# Mutating a minibinder against molybdopterin synthase

The target was the catalytic subunit of a bacterial molybdopterin synthase.

Target sequence: MKSVLPSTPIVTLKPKIEDSFAITFAPLSLEEIHALADDSANGAVVVMSGMVRNQTDGKPVVSLEYQAYEPMALRVFYQIAADIRSAWPAVNRVVIHHRIGRLQVGQISVLVAIGCPHRSEAFAACRYAIDTLKHNAPIWKKEHWQDGSSTWVSIGACEQSGQNC

Starting binder sequence: QSREEIEEFIKKMVKKYAGMSMEEYKKAFQKDHEEGIREVREAGRAAGYSEEEIEAELEEVFRVFARIFVTTKIAFEKRRRAQ

Backbone model:
């Protein structure tokens, strides 16, 4: 009988209970995200806010629409937190919230917050989290241009020299 | 699944998706992943595997589809830049 079990060991992920991951239609709150990453042991909370910009590559943007394959996107967030703790064991809070639906210029599409005793690890972990989620998470954006056209891309797919989308 | 079988599956799925529009791809990727999950659960239950054993296999399905997603994104970027 052919086995449906993997031939290699399965890595078991154990995200911390204090971590918070979400894919949501609701507006994201900087106050809420900071509170989720705060703790009396943390001398640092680093927050990265991804904002809808008014242009991409010089072309005016009217709005963005985000869609996600939510079960897999959340699983990617859990893996990010596991990777962070492997690299920076002192990190004790990982918060990743991504908004979906139609967003206007100036609205927040993603918040990453890292809680840690010290700032150096918090900055490193936050950078890793945002870069990795833009690369690995099945989240797509549709850019609505001022000329009336629109285009779907994966998040982080667009590139102009040295920039992630 | 052997490592070679996994690599062949990844190549097959990336080729399938890279030939689609983005609208088609988004739907097909989710549908194919959900079907893979269902197939693992059905086969595992039929073979008498525990819930833990089935979840371990589902972890492998996640890893495979994560690789397919990343590789397909690269293929779409190459196609977009060539236009």
């Amino acid at each position: 009988m052919k086995s449906v079990l993997p031939s290699t060991p399965i890595v078991t992920l154990k995200p911390k209970i204090e971590d918070s991951f979400a894919i949501t239609f609701a507006p994201l709150s900087l106050e809420e995200i900071h509170a989720l990453a705060d703790d009396s042991a943390n001398g640092a909370v680093v927050v990265m806010s991804g904002m809808v910009r008014n242009q991409t590559d010089g072309k005016p943007v009217v709005s963005l629409e985000y869609q996600a394959y939510e079960p897999m996107a959340l699983r990617v967030f859990y893996q990010i937190a596991a990777d962070i703790r492997s690299a920076w064991p002192a990190v004790n809070r990982v918060v990743i919230h991504h908004r979906i639906g139609r967003l206007q210029v100036g609205q927040i599409s993603v918040l990453v917050a890292i809680g840690c005793p010290h700032r150096s690890e918090a900055f490193a972990a936050c950078r890793y989290a945002i870069d990795t989620l833009k690369h690995n998470a099945p989240i797509w954006k549709k850019e609505h241009w001022q000329d009336g056209s629109s285009t779907w891309v994966s998040i982080g797919a667009c590139e102009q020299s040295g920039q992630n989308c | 699944q052997s490592r070679e079988e996994i690599e062949e599956f990844i190549k097959k799925m990336v080729k399938k998706y890279a030939g689609m529009s983005m609208e088609e791809y988004k739907k097909a990727f989710q549908k194919d992943h959900e079907e893979g999950i269902r197939e693992v659960r059905e086969a595992g239950r039929a073979a008498g595997y525990s819930e833990e054993e089935i979840e371990a296999e589902l972890e492998e399905v996640f890893r495979v589809f994560a690789r397919i997603f990343v590789t397909t994104k690269i293929a779409f970027e190459k196609r977009r830049r060539a236009q």

All structures and outcomes here were predicted by computation, and none was measured in the laboratory.

## 1. Gln1Met + Glu57Met + Lys73Asp

In the starting binder, the first working design, Lys73 hydrogen-bonded to the backbone of target Lys134, His135 and Ile155. Binder Glu57 rested against target Leu5, which Gln1 only grazed. The variant was predicted to bind less strongly and was dropped.

The binder shifted, neither methionine made steady contact, and Asp73 hydrogen-bonded only to target Ser154. A short acid cannot replace lysine as a donor to backbone carbonyls, which may have contributed.

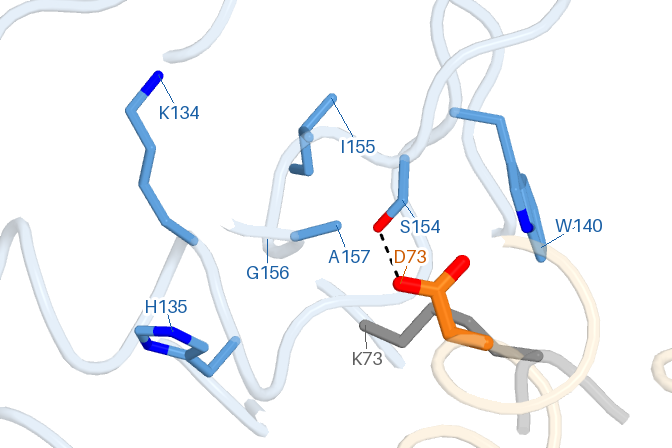
Lys73Asp near target Lys134, His135, Ser154 and Ile155, with the old side chain gray, the new one orange and target residues blue. Here and below, any dashes link polar atoms that lie close in one sampled model; the description keeps to bonds found in a majority of the models.

## 2. Tyr25Met + Gln30Leu + Glu34Asn

On the binder's second helix, Tyr25 lay against target Trp140, while Gln30 and, faintly, Glu34 touched target Tyr69. With these mutations introduced, binding was expected to weaken greatly.

The variant could not be placed reliably on the target. Disturbing the partners of two aromatic rings at once may have been too costly.

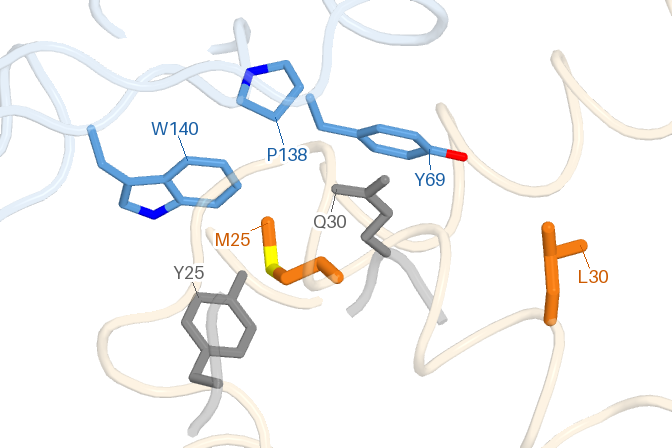
Gln30Leu + Tyr25Met overlaid on the working design's pose, beside target Tyr69 and Trp140.

## 3. Ala46Glu + Tyr49Lys + Glu57Leu

Binder Ala46 and the loop residue Tyr49 had no lasting target contact, whereas Glu57 touched target Leu5. Predicted binding after these mutations was far worse than that of the working design.

No dependable arrangement emerged. The contacts offered little explanation, though the altered charges might have unsettled the binder's own fold.

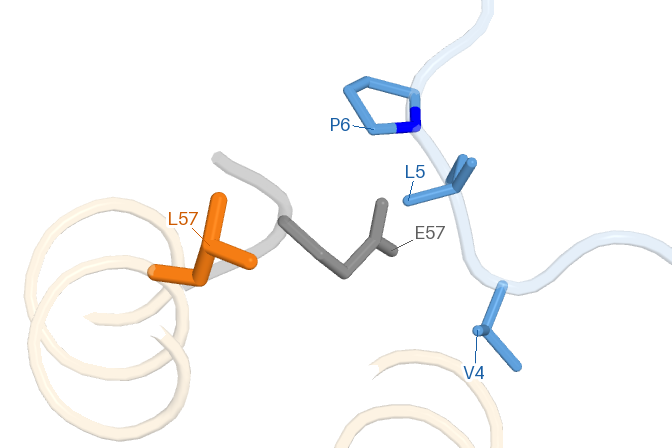
Glu57Leu overlaid on the working design's pose, near target Val4, Leu5 and Pro6.

## 4. Tyr25Leu + Ala47Val + Glu57Val

Binder Tyr25 met target Trp140 and Glu57 met target Leu5, while Ala47 had no steady partner. Placed in the working design, these mutations shifted computed binding sharply for the worse.

The binding geometry was again uncertain. Both replacements of Tyr25 had accompanied large losses, suggesting that its ring mattered, although neither was tested alone.

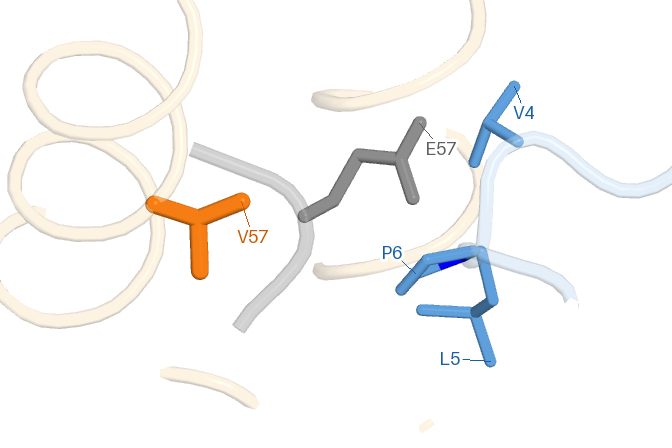
Glu57Val superimposed on the working design's pose, near target Val4, Leu5 and Pro6.

## 5. Gln30Arg + Phe69Glu + Arg81Tyr

Phe69, on the binder's third helix, nestled against target Asn136, Ala137, Pro138 and Trp140. Binder Gln30 touched target Tyr69, and Arg81 had no regular contact. Compared with the working design, the prediction came out far worse.

No convincing complex was found. Putting a carboxylate against a largely nonpolar patch was a plausible cause, but Gln30Arg or Arg81Tyr could also have contributed.

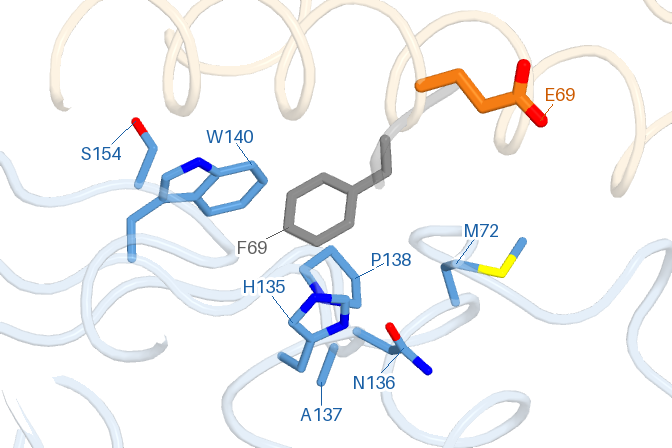
Phe69Glu beside target Asn136, Ala137, Pro138 and Trp140.

## 6. Glu34Asp + Glu57Asp + Phe65Gly

Binder Glu34 brushed target Tyr69, Phe65 brushed target Met72, and Glu57 leaned on target Leu5. The binder bearing these mutations was modelled to engage the target about as tightly as the working design, which was retained.

Asp34 packed against and hydrogen-bonded to target Tyr69, and binder Glu55 gained a salt bridge with target Arg75. Contacts with target Leu5 and Val76 disappeared, so gains and losses may have cancelled.

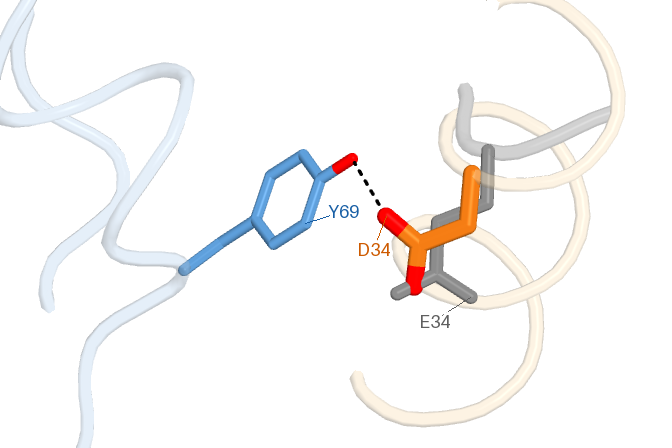
Glu34Asp beside target Tyr69.

## 7. Lys26Met + Tyr49Met + Glu57Ala

Binder Lys26 hydrogen-bonded to target Gln67 and lay along target Trp140 and Trp152. Binder Tyr49 had no steady contact, and Glu57 touched target Leu5. This variant was predicted to bind much less strongly.

Its placement was too uncertain to read contacts from. Large losses had accompanied both replacements of Tyr49, hinting at a structural role, and only the acidic substitute for Glu57 had appeared in a tolerated variant.

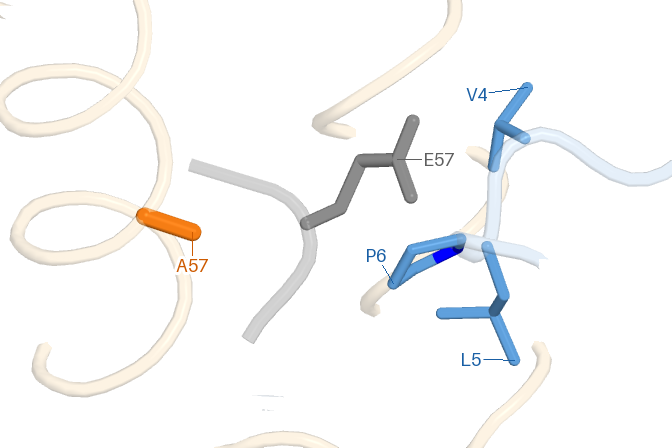
Glu57Ala overlaid on the working design's pose, near target Val4, Leu5 and Pro6.

## 8. Arg3Glu + Gln30Arg + Ala56Glu

Binder Arg3 made no lasting contact, Gln30 rested on target Tyr69, and Ala56 grazed target Ile10. Once these mutations were introduced, binding was expected to fall steeply.

The model gave no trustworthy complex. Every replacement of Gln30 had coincided with a large loss, so glutamine may have suited that spot, though the added acids were also suspects.

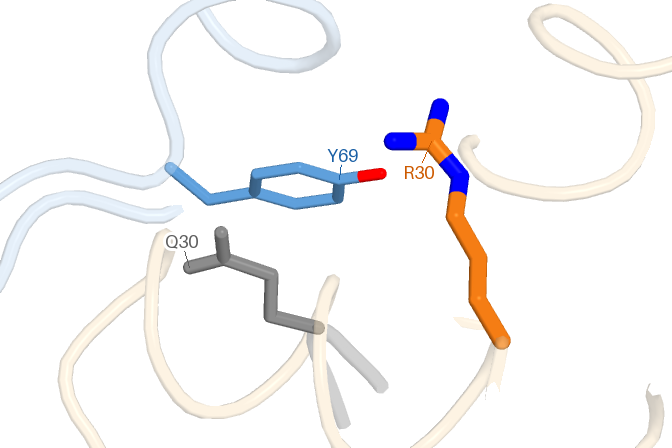
Gln30Arg superimposed on the working design's pose, beside target Tyr69.

## 9. Glu8Ala + Lys16Arg + Lys26Met

Glu8 and Lys16, on the binder's first helix, had no steady target partners. Lys26 hydrogen-bonded to target Gln67 and touched target Trp140 and Trp152. Predicted binding after these mutations was better, and this variant became the working design.

Met26 packed against all three residues without the hydrogen bond, and binder Glu23 lost its hydrogen bond to target Trp152. Ala8 and Arg16 stayed out of contact. An uncharged, flexible chain may have suited the tryptophans better than lysine. Lys26Met was never isolated, however, and any benefit had evidently been overwhelmed in variant 7.

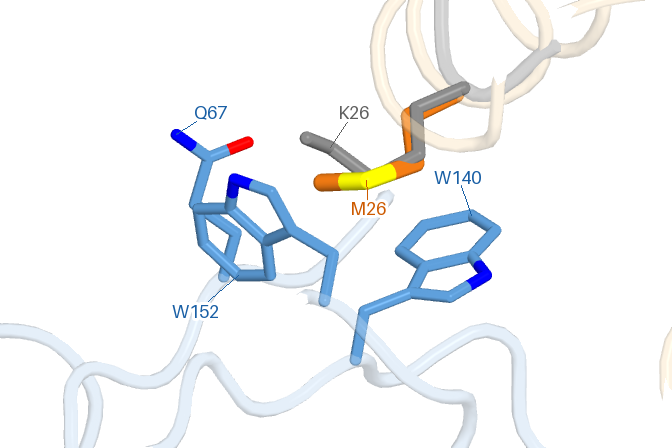
Lys26Met among target Gln67, Trp140 and Trp152.

## 10. Phe29Glu + Glu34Leu + Phe62Met

Binder Phe29 sat against target Tyr69 and Met72, Glu34 against that same tyrosine, and Phe62 against target Met72, Arg75 and Val76. In the working design, these mutations produced a large unfavorable shift in computed binding.

Glu29 and Leu34 made only glancing contacts, while Met62 reached target Pro71, Met72 and Arg75 but not Val76. Removing two rings around target Met72, one in exchange for a charge, probably eroded the hydrophobic packing.

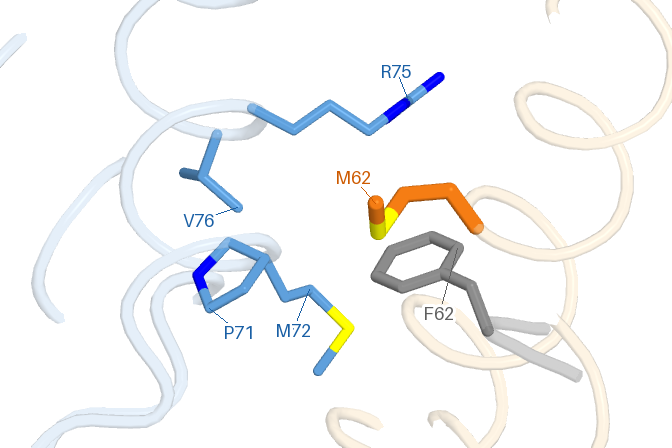
Phe62Met beside target Pro71, Met72, Arg75 and Val76.

## 11. Ile37Val + Phe69Tyr + Phe76Tyr

Binder Ile37 skimmed target Tyr69, binder Phe69 covered the target patch around Pro138, and Phe76 had no regular partner. The binder carrying these mutations was predicted to hold the target about as tightly as the working design, so they were not kept.

The binder's new Tyr69 preserved the ring contacts and added hydrogen bonds to the backbone of target Ala137 and Ile139. Val37 and Tyr76 made no steady contact. The new bonds may only have repaid the cost of stripping water from the hydroxyl.

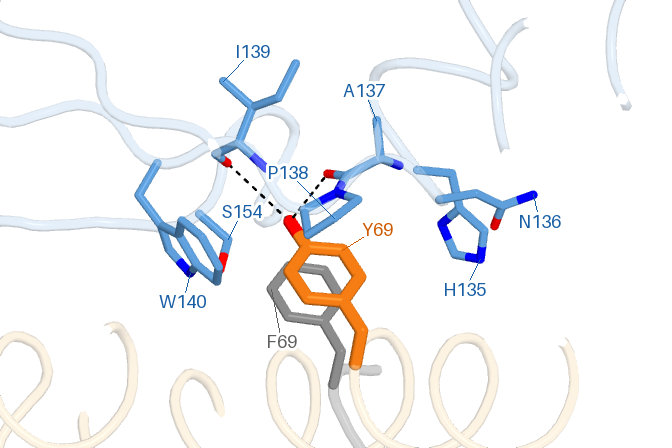
Phe69Tyr beside target Ala137, Pro138, Ile139 and Trp140.

## 12. Ile37Val + Ala66Val + Phe69Tyr

Binder Ala66 scarcely reached target Met72. As before, Ile37 skimmed target Tyr69 and binder Phe69 covered the patch around target Pro138. The variant was predicted to bind more strongly and became the working design.

Val66 packed against target Met72 and Asn136, while binder Tyr69 made the same backbone hydrogen bonds and also touched target Ser154. Variant 11 differed only in lacking Ala66Val and carrying Phe76Tyr. This pointed to valine filling a gap, provided Phe76Tyr had not masked a benefit from the shared mutations.

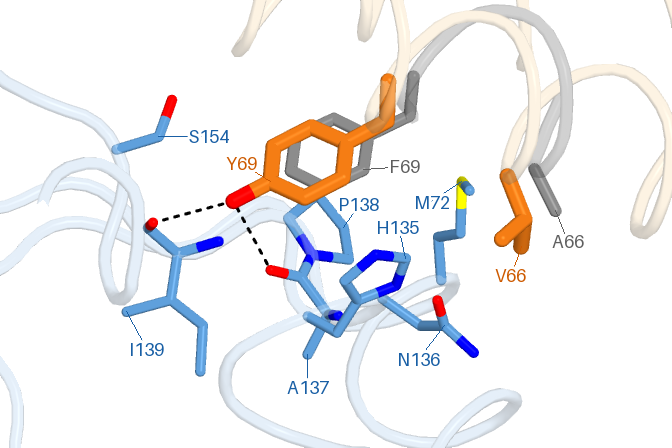
Phe69Tyr + Ala66Val near target Met72, Asn136, Ala137 and Ile139.

## 13. Glu23Ser + Val66Gln + Tyr69Thr

Binder Glu23 hydrogen-bonded to target Trp152, Val66 bridged target Met72 and Asn136, and binder Tyr69 packed and hydrogen-bonded around target Pro138. With these mutations in place, binding was expected to weaken, and they were discarded.

Ser23 only grazed target Trp152, Gln66 lost target Met72, and Thr69 retained only target Pro138. Smaller or more polar side chains seemingly left this surface poorly covered.

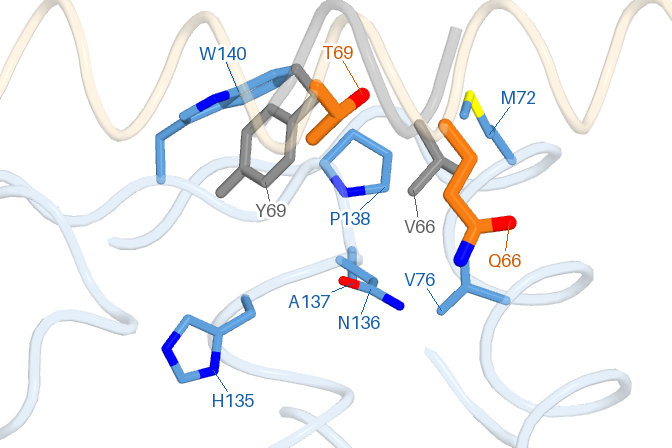
Tyr69Thr + Val66Gln near target Met72, Asn136, Pro138 and Trp140.

## 14. Glu59Ala + Phe62Pro + Phe65Glu

Binder Glu59 formed a salt bridge with target Arg75, Phe62 lay across target Met72, Arg75, Val76 and Gln79, and Phe65 touched target Met72. Modelled binding after these mutations was far poorer than that of the working design.

No reliable binding mode remained. Alanine could not keep the salt bridge, proline probably distorted the third helix, and glutamate replaced a nonpolar contact with a charge. Any of these could have contributed.

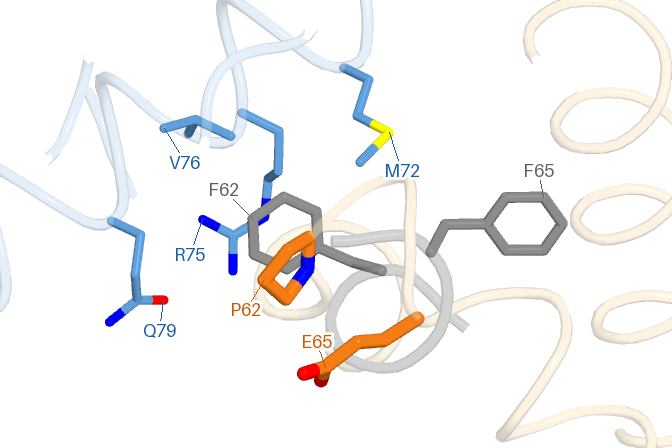
Phe62Pro + Phe65Glu overlaid on the working design's pose, beside target Met72, Arg75, Val76 and Gln79.

## 15. Met26Lys + Val66Leu + Tyr69Phe

Binder Met26 touched target Gln67, Trp140 and Trp152, Val66 touched target Met72 and Asn136, and binder Tyr69 hydrogen-bonded to the target backbone. Placed in the working design, the mutations shifted predicted binding unfavorably and were not adopted.

Lys26 contacted only target Trp140, Phe69 lacked the backbone hydrogen bonds, and Leu66 kept valine's partners. The loss was consistent with a preference for methionine at 26 and tyrosine at 69, although leucine's extra bulk could also have mattered.

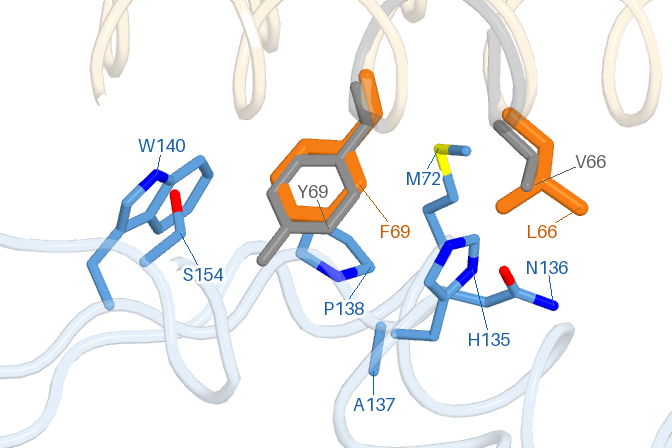
Tyr69Phe + Val66Leu near target Met72, Asn136, Ala137 and Pro138.

## What the predictions favored

The best design overall was variant 12, predicted to bind better than the start and carrying Glu8Ala + Lys16Arg + Lys26Met + Ile37Val + Ala66Val + Phe69Tyr.

Final binder sequence: QSREEIEAFIKKMVKRYAGMSMEEYMKAFQKDHEEGVREVREAGRAAGYSEEEIEAELEEVFRVFVRIYVTTKIAFEKRRRAQ

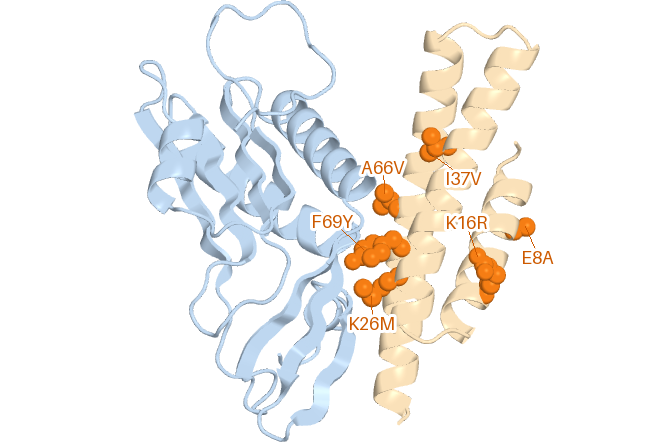
The whole final complex, with the target pale blue, the binder pale orange and side chains that differ from the start as orange spheres.

The binder's second and third helices carried the modelled interface. Because mutations came in groups, preferences at single positions remained inferences. On the second helix, the predictions favored an aromatic ring at 25 against target Trp140, methionine at 26 against target Trp140 and Trp152, and Phe29 and Gln30 beside target Tyr69. Binder Met22 and Glu23 also met target Trp152, and His33 hydrogen-bonded to target Tyr69.

On the third helix, they favored Phe62 and a compact hydrophobic residue such as valine at 66 around target Met72, with an aromatic ring at 69, possibly best as tyrosine, over target Pro138. Charged residues flanked this packing: binder Glu59 paired with target Arg75, and Lys73 donated hydrogen bonds to the target backbone.

The predictions disfavored variants with acids at binder positions 29, 69 or 73, proline within the third helix, or replacements of Tyr25 or Gln30. They also argued for caution in removing Tyr49 or the acid at 57, even though these made little or no contact with the target.